Shaping a Minibinder Against a Four Helix Bundle Protein

The starting design is a helical minibinder of 64 residues. It lays its first and fourth helices, and the loop that follows the first, against the helices of its target, a four helix bundle protein from Myxococcota. All structures and binding effects described here are computed estimates, plausible but never measured.

Target sequence: MLRIHQTAIGLIADVAPIAAAIALHDRDLASQLRRALSSVTLNIAEGSGQIGGRRRNHYAIALGSAKEAHCALETGKAWGYIDGIPDTVRERFNAVIGTLHNCVMPKRTR

Starting binder sequence: SRREAVLEAALDFLAGLPEFGPYVKEARRRSADRRSSSPEAVLDVLIENAPPDVAEAARKIRAA

Here is the predicted structure of the unmutated complex.
């Protein structure tokens, strides 16, 4: 399994207790976060078995879902449902998003 | 308790994810058979019996 998929699974484990705290205030936001993270891991898995445009398309969906998940988490902080987002969680989001971005965007190297 | 509510919500969150859901369901079943419905008991079953990735998630939740 790809290293990015393992990082996304680890991110879910870190987010789960935070999502639980959000759910006590706003079940819809917590559900949105869960669905977005599920989409990340499923689309990484799908893309890893493919090449070319199909791979890039799955990783693009995963990228959008990762940004949506990050946004949902920041929204929970902004509403005061959680006190903050641990730096390790932010770093893992950045790693997943950055890696997916590189997989999706055309390289400038030729 | 509030802590138990947070732990139960975290279990519900994992239950909705394909990689975790089946193990959470089985752990809840095993805890119920032993007359323990606490989220701590469910997490302990996951830590003891689930694959490494799931067990590690359960440890993080239990420690939170």
């Amino acid at each position: 399994m790809l290293r990015i998929h393992q990082t996304a699974i680890g991110l879910i484990a870190d987010v789960a207790p935070i999502a639980a705290a959000i759910a006590l205030h706003d079940r819809d936001l917590a559900s949105q976060l869960r669905r977005a993270l599920s989409s990340v891991t499923l689309n990484i898995a799908e893309g890893s078995g493919q090449i070319g445009g199909r791979r890039r398309n799955h990783y693009a969906i995963a990228l959008g879902s990762a940004k949506e998940a990050h946004c949902a988490l920041e929204t929970g902080k902004a509403w005061g449902y959680i006190d903050g987002i641990p730096d390790t969680v932010r770093e893992r989001f950045n790693a997943v998003i950055g890696t997916l971005h590189n997989c999706v965007m055309p390289k400038r190297t030729r | 308790s509030r802590r138990e509510a947070v732990l139960e919500a975290a279990l519900d969150f994992l239950a909705g994810l394909p990689e975790f859901g089946p193990y959470v369901k089985e752990a809840r079943r095993r805890s119920a058979d032993r007359r323990s419905s606490s989220p701590e008991a469910v997490l302990d079953v996951l830590i003891e019996n689930a694959p490494p990735d799931v067990a590690e998630a359960a440890r993080k939740i239990r420690a939170a």

Along the binder's first helix, Val6 rests on target Leu24, Ala9 on target Ala20 and Leu14 on target Ala16, while Phe13 lies among target Ala16, Ala19, Leu33 and Arg34. In the binder's loop, Leu17 meets target Ile12, Arg34 and Ser38, Pro18 meets target Leu42, and Glu19 forms a hydrogen bond with target Thr41. The fourth helix sets Asp53 against target Ile9, Ala57 against target Ala13 and Ile61 against target Ala16, and its Lys60 forms a salt bridge with target Asp14. Each step makes one change to the incumbent, the best binder so far.

The first step changes Ala10 to Leu, and the variant's predicted affinity probably sinks below that of the starting design. Ala10, in the first helix, only grazes target Ala16 and Ala20. With leucine there, the binder can no longer be placed reliably on the target, which suggests that the gap is too narrow for a large side chain. Alanine stays.

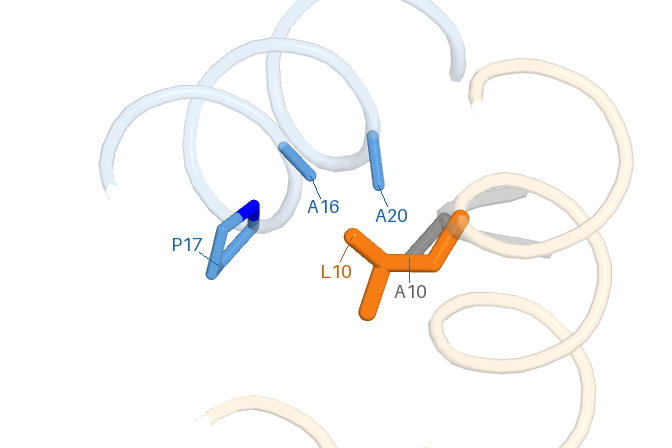
Binder Ala10 to Leu, with the old side chain in gray, the new one in orange, and target Ala16, Pro17 and Ala20 in blue. In every panel, a dashed line is a polar contact in that particular model; some don't hold up in repeat predictions, and the text doesn't count them.

With Ala10 changed to Gly, predicted binding comes out far stronger than for the incumbent. Glycine merely brushes target Ala20, but other contacts shift: binder Phe13 trades target Leu33 for Leu37, binder Glu19 packs against target Thr41, binder Lys60 reaches target Pro17, and binder Leu14 eases off target Ala16. Although glycine usually costs a helix some stability, removing the methyl group may let this helix seat better. The Gly10 design becomes the incumbent.

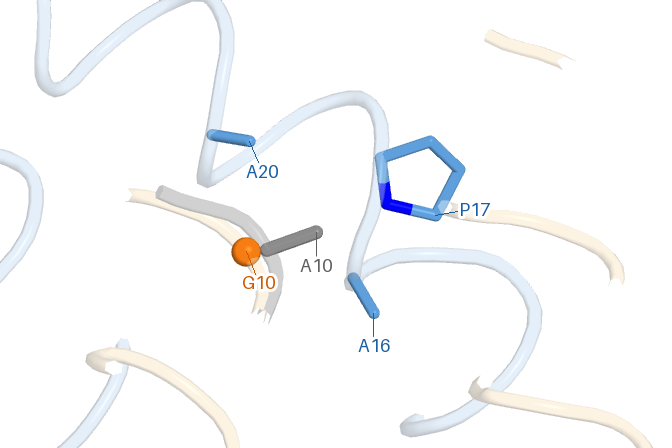
Binder Ala10 to Gly, beside target Ala16, Pro17 and Ala20.

Taken alone, the change of Asp53 to Phe may well tighten predicted binding relative to the incumbent. Both side chains lean from the fourth helix onto target Ile9. The likely gain lies in the character of that contact, since an uncharged ring suits a hydrocarbon neighbor better than a carboxylate, which prefers water. Phe53 is carried forward.

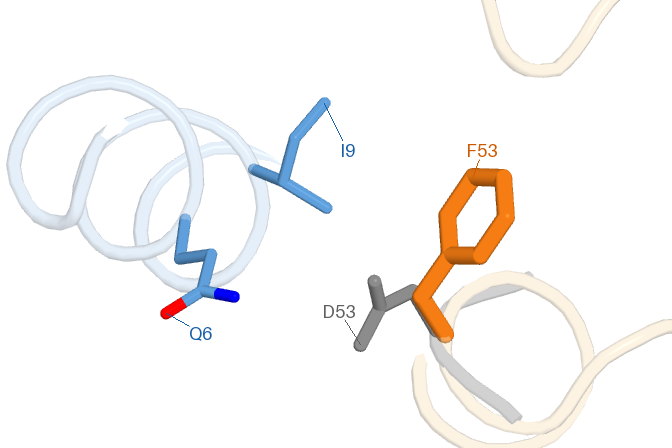
Binder Asp53 to Phe, with target Gln6 and Ile9.

The expected consequence of changing Leu17 to Met is preserved binding. From the loop, methionine touches the same target residues as leucine: Ile12, Arg34, Leu37 and Ser38. Binder Phe13 also picks up target Ile12 and Val15, without evident benefit. One nonpolar side chain of moderate size seems to stand in for another, and the incumbent keeps leucine.

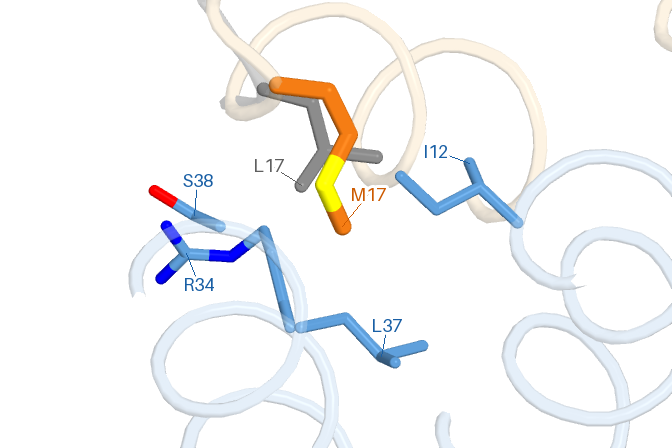
Binder Leu17 to Met, among target Ile12, Arg34, Leu37 and Ser38.

The Leu17 to Lys variant's computed affinity probably falls far below the incumbent's. No dependable bound arrangement emerges, so the explanation must be inferred from leucine's surroundings. Lysine would bring a positive charge against the nonpolar Ile12 and Leu37 of the target, and close to its positive Arg34. The change is dropped.

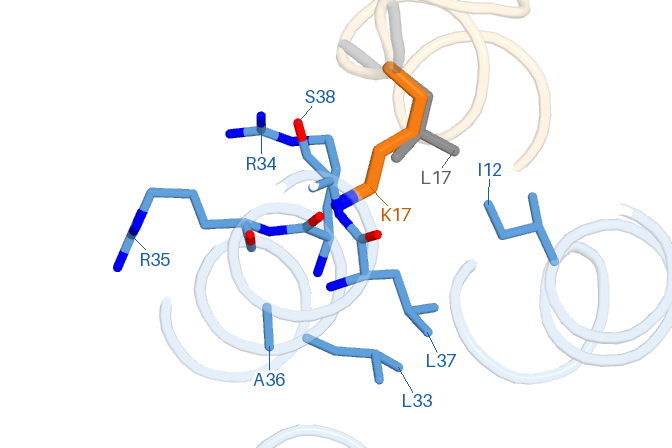
Binder Leu17 to Lys, overlaid on the earlier design's pose, with target Ile12 and Leu33 through Ser38.

With Ala57 changed to Val, modelled binding comes out far weaker than for the incumbent. Valine still sits on target Ala13, but binder Lys60 loses target Pro17, and binder Phe13 slips from target Leu37 back to Leu33. Part of the rearrangement that came with Gly10 is thus undone, perhaps because the branched side chain props the fourth helix away from the target. Ala57 stays.

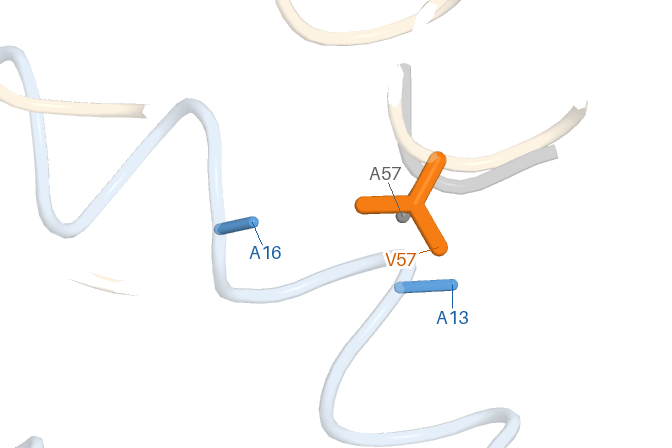
Binder Ala57 to Val, opposite target Ala13 and Ala16.

On its own, changing Val6 to Phe may well give a tighter predicted complex than the incumbent forms. Valine reaches only target Leu24, whereas the ring spreads from the first helix across target Pro17, Ala20, Ala21 and Leu24. Binder Phe13 also gains target Ile12. The target's small side chains here presumably leave a shallow nonpolar surface that a ring can cover. Phe6 joins Gly10 and Phe53 in the incumbent.

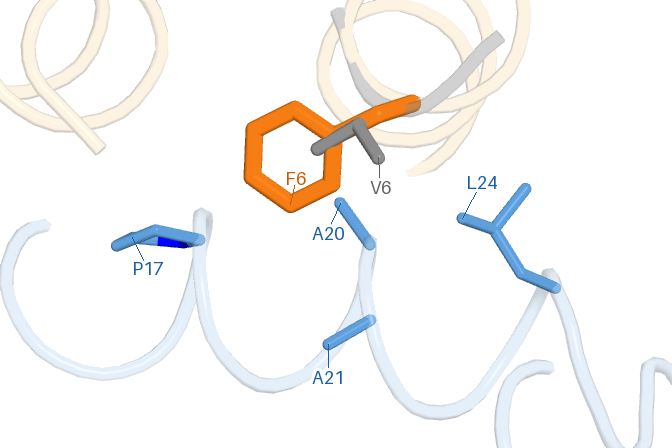
Binder Val6 to Phe, with target Pro17, Ala20, Ala21 and Leu24.

The predicted consequence of changing Asp12 to Glu is essentially unchanged binding. Aspartate, in the first helix, scarcely reaches target Arg34, while the longer glutamate forms a salt bridge with target Arg27. Binder Lys60 also no longer lies near the similarly charged target Arg92. Exposed charge pairs often yield little because water competes for them, which may apply here. Asp12 is retained.

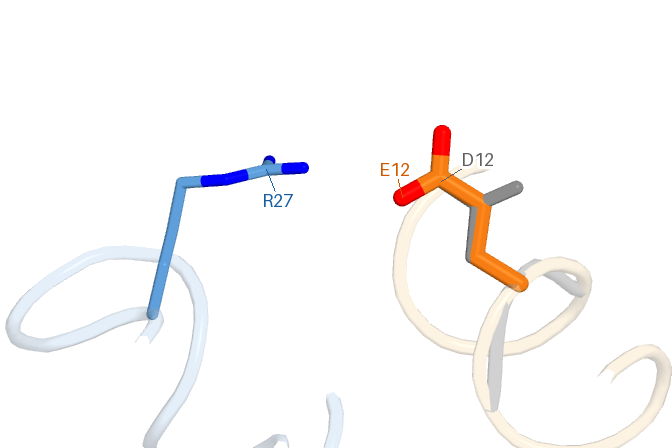
Binder Asp12 to Glu, with target Arg27.

The Glu19 to Tyr variant's modelled affinity probably stays level with the incumbent's. In the loop, glutamate lies against target His5, Ile9 and Thr41, with hydrogen bonds to the histidine and threonine. Tyrosine keeps all of this except the bond to the threonine, while binder Phe13 loses target Ile12 and binder Lys60 loses target Ala13. These losses appear to be minor or offset by the ring. Glu19 remains.

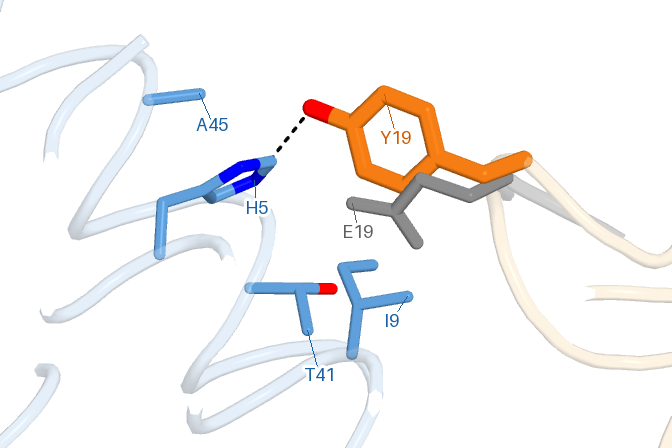
Binder Glu19 to Tyr, near target His5, Ile9, Thr41 and Ala45.

With Leu14 changed to Ser, computed binding comes out weaker than for the incumbent. Leucine skims target Ile12 and Ala16, and serine only the latter. Binder Phe13 and Lys60 lose the same contacts as in the previous step, where that did no harm, so the contacts explain little. A small polar residue may give less support to the binder's own first helix. Leu14 is kept.

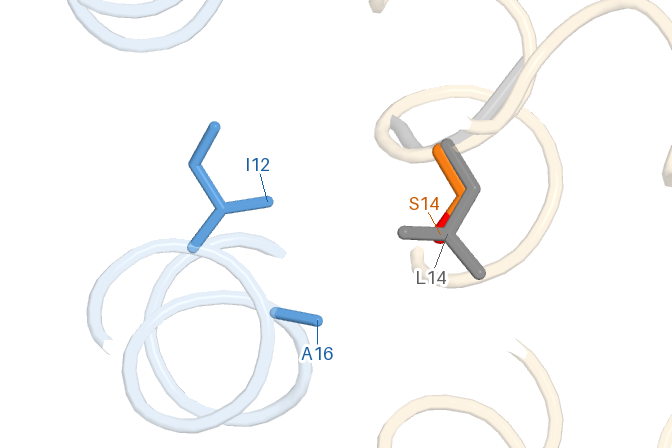
Binder Leu14 to Ser, beside target Ile12 and Ala16.

Taken alone, the Arg2 to Gln variant is predicted to bind about as tightly as the incumbent. Either side chain, at the start of the first helix, makes only glancing contact with target Leu24. The position seems too peripheral for its charge to matter, and Arg2 stays.

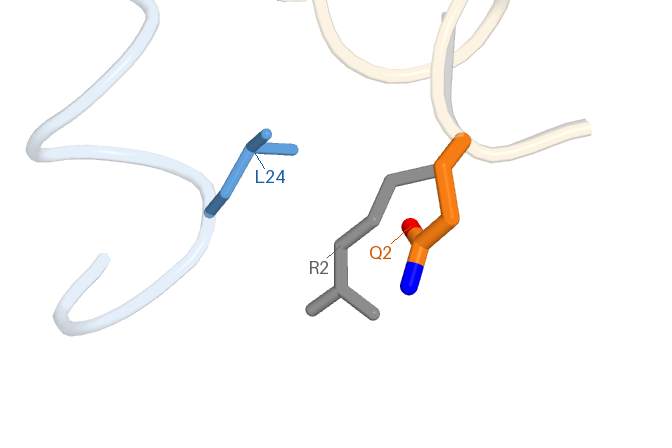
Binder Arg2 to Gln, with target Leu24.

The computed consequence of changing Glu19 to Asp is preserved binding. The shorter side chain still touches target Ile9 but gives up its packing and hydrogen bonds with target His5 and Thr41. Together with the tyrosine result, this suggests that those bonds add little net stability. The incumbent keeps Glu19.

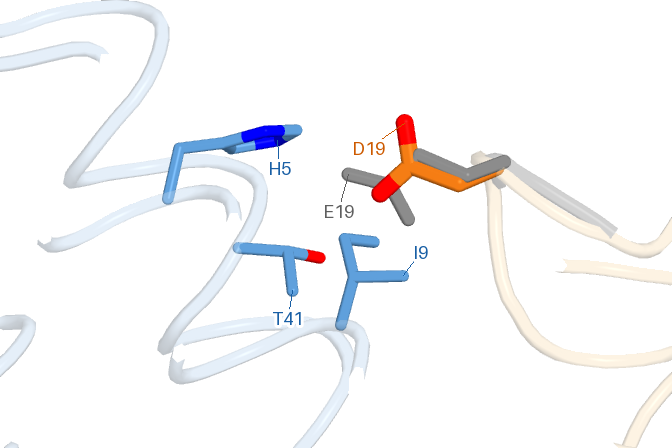
Binder Glu19 to Asp, near target His5, Ile9 and Thr41.

The Leu17 to Tyr variant's predicted affinity probably drops below the incumbent's. Tyrosine retains leucine's partners and adds a hydrogen bond to the backbone of target Arg34, while binder Phe13 gains target Val15 and binder Leu14 settles on target Ala16. However, Phe13 loses target Leu37, and binder Pro18 lifts off target Ser38 and Leu42. The ring appears to displace the loop at a cost the new bond cannot repay, and Leu17 stays.

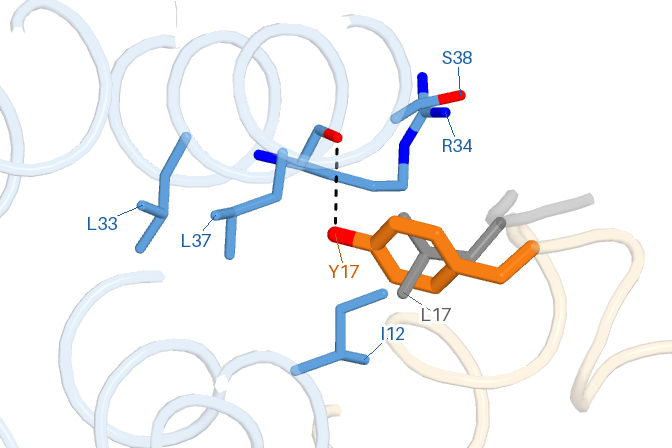
Binder Leu17 to Tyr, among target Ile12, Leu33, Arg34, Leu37 and Ser38.

With Phe6 changed to Asn, expected binding comes out weaker than for the incumbent. Asparagine holds on to target Leu24 but uncovers target Pro17, Ala20 and Ala21, and binder Phe13 loses target Ile12. Like the original valine, it is probably too short to span this patch, and its amide is a poor match for nonpolar neighbors. Phe6 remains.

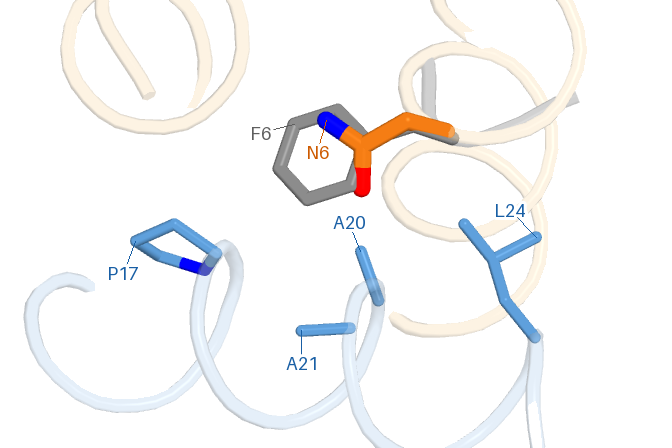
Binder Phe6 to Asn, with target Pro17, Ala20, Ala21 and Leu24.

By itself, changing Phe6 to Tyr may well leave modelled binding as tight as the incumbent's. Tyrosine covers target Pro17 and Ala20, though no longer Ala21 or Leu24. A ring over the proline and its neighboring alanine therefore seems to be the useful feature. With no clear gain, the incumbent keeps phenylalanine.

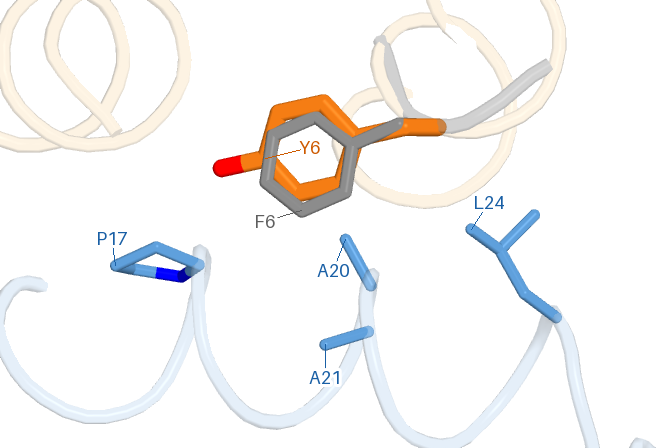
Binder Phe6 to Tyr, with target Pro17, Ala20, Ala21 and Leu24.

The predicted consequence of changing Leu14 to Pro is greatly weakened binding. Leucine touches target Ile12 and Ala16 only lightly, yet the proline variant has no trustworthy placement on the target. Proline lacks the backbone amide hydrogen that a helix needs, so it probably distorts the stretch that presents binder Phe13 and Leu17. The change is discarded.

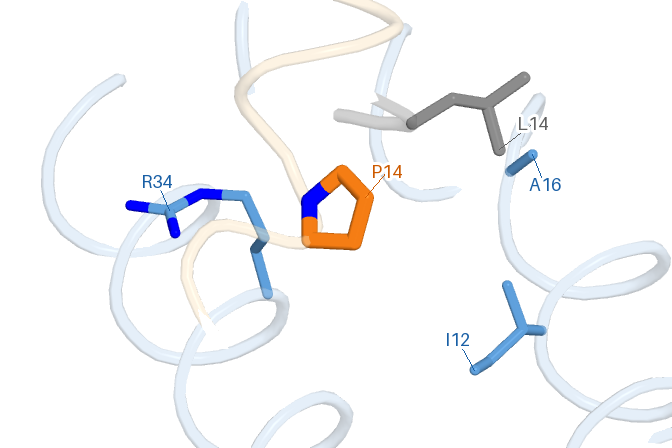
Binder Leu14 to Pro, overlaid on the earlier design's pose, with target Ile12, Ala16 and Arg34.

The Leu17 to Trp variant's computed affinity probably sinks far below the incumbent's. Tryptophan keeps leucine's partners and extends to target Thr41, and binder Leu14 closes on target Ala16. But binder Pro18 leaves target Ser38 and Leu42, and binder Glu19 loses its hydrogen bond to target Thr41. The larger ring seems to crowd out the loop as tyrosine does, only more severely. Leu17 stays.

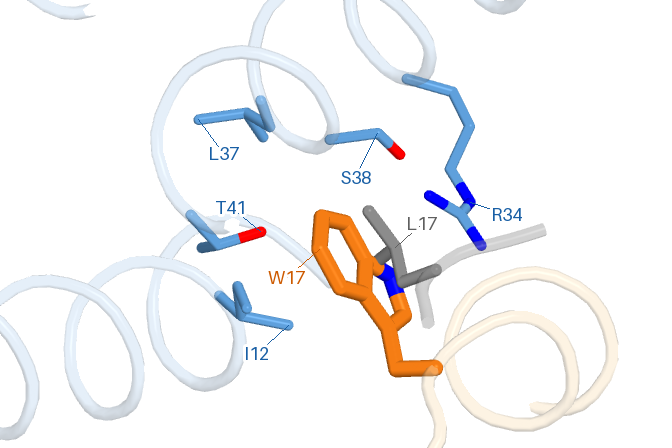
Binder Leu17 to Trp, among target Ile12, Arg34, Leu37, Ser38 and Thr41.

With Phe53 changed to His, predicted binding comes out about equal to the incumbent's. Both rings rest on target Ile9. Histidine is more polar but mostly uncharged at neutral pH, which fits the idea that this spot prefers a neutral ring to a carboxylate. Phe53 is retained.

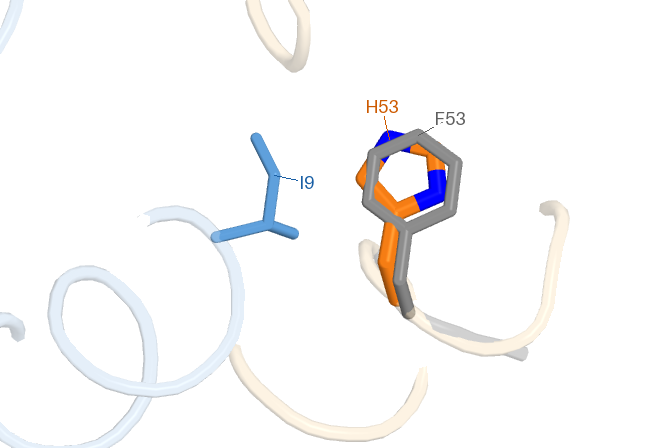
Binder Phe53 to His, beside target Ile9.

The best design overall carries Val6 to Phe, Ala10 to Gly and Asp53 to Phe. It is predicted to bind far better than the starting design, and its interface is modelled with confidence.

Final binder sequence: SRREAFLEAGLDFLAGLPEFGPYVKEARRRSADRRSSSPEAVLDVLIENAPPFVAEAARKIRAA

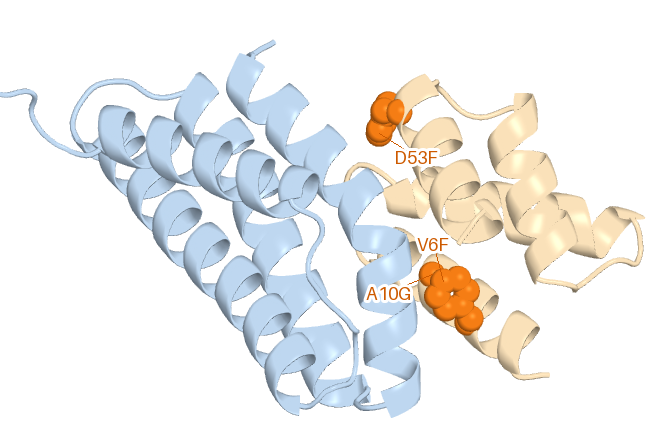
The whole final complex, with the target in pale blue, the binder in pale orange, and the side chains that differ from the start as orange spheres.

Against this target, the predictions favor a closely fitted, largely nonpolar face. At its center, binder Phe13 and Leu17 share target Ile12, Arg34 and Leu37, with binder Pro18 alongside on target Ser38 and Leu42. Position 17 does best with leucine or methionine. Toward the edges, rings are favored: phenylalanine or tyrosine at binder position 6, over target Pro17 and Ala20, and phenylalanine or histidine at binder position 53, on target Ile9. Where the helices approach closely, small residues fare best, namely glycine at binder position 10 and alanine at 57. Binder Ala9, Phe13, Pro18, Phe20, Lys60 and Ile61 all make contact but are never varied, so their preferences are unknown.

The changes tried at binder positions 2, 12 and 19 make little predicted difference, even when they add a salt bridge or remove hydrogen bonds. What the predictions disfavor in the binder is added bulk at 10 or 57, lysine or a large ring at 17, a short side chain at 6, and serine or, above all, proline in place of Leu14.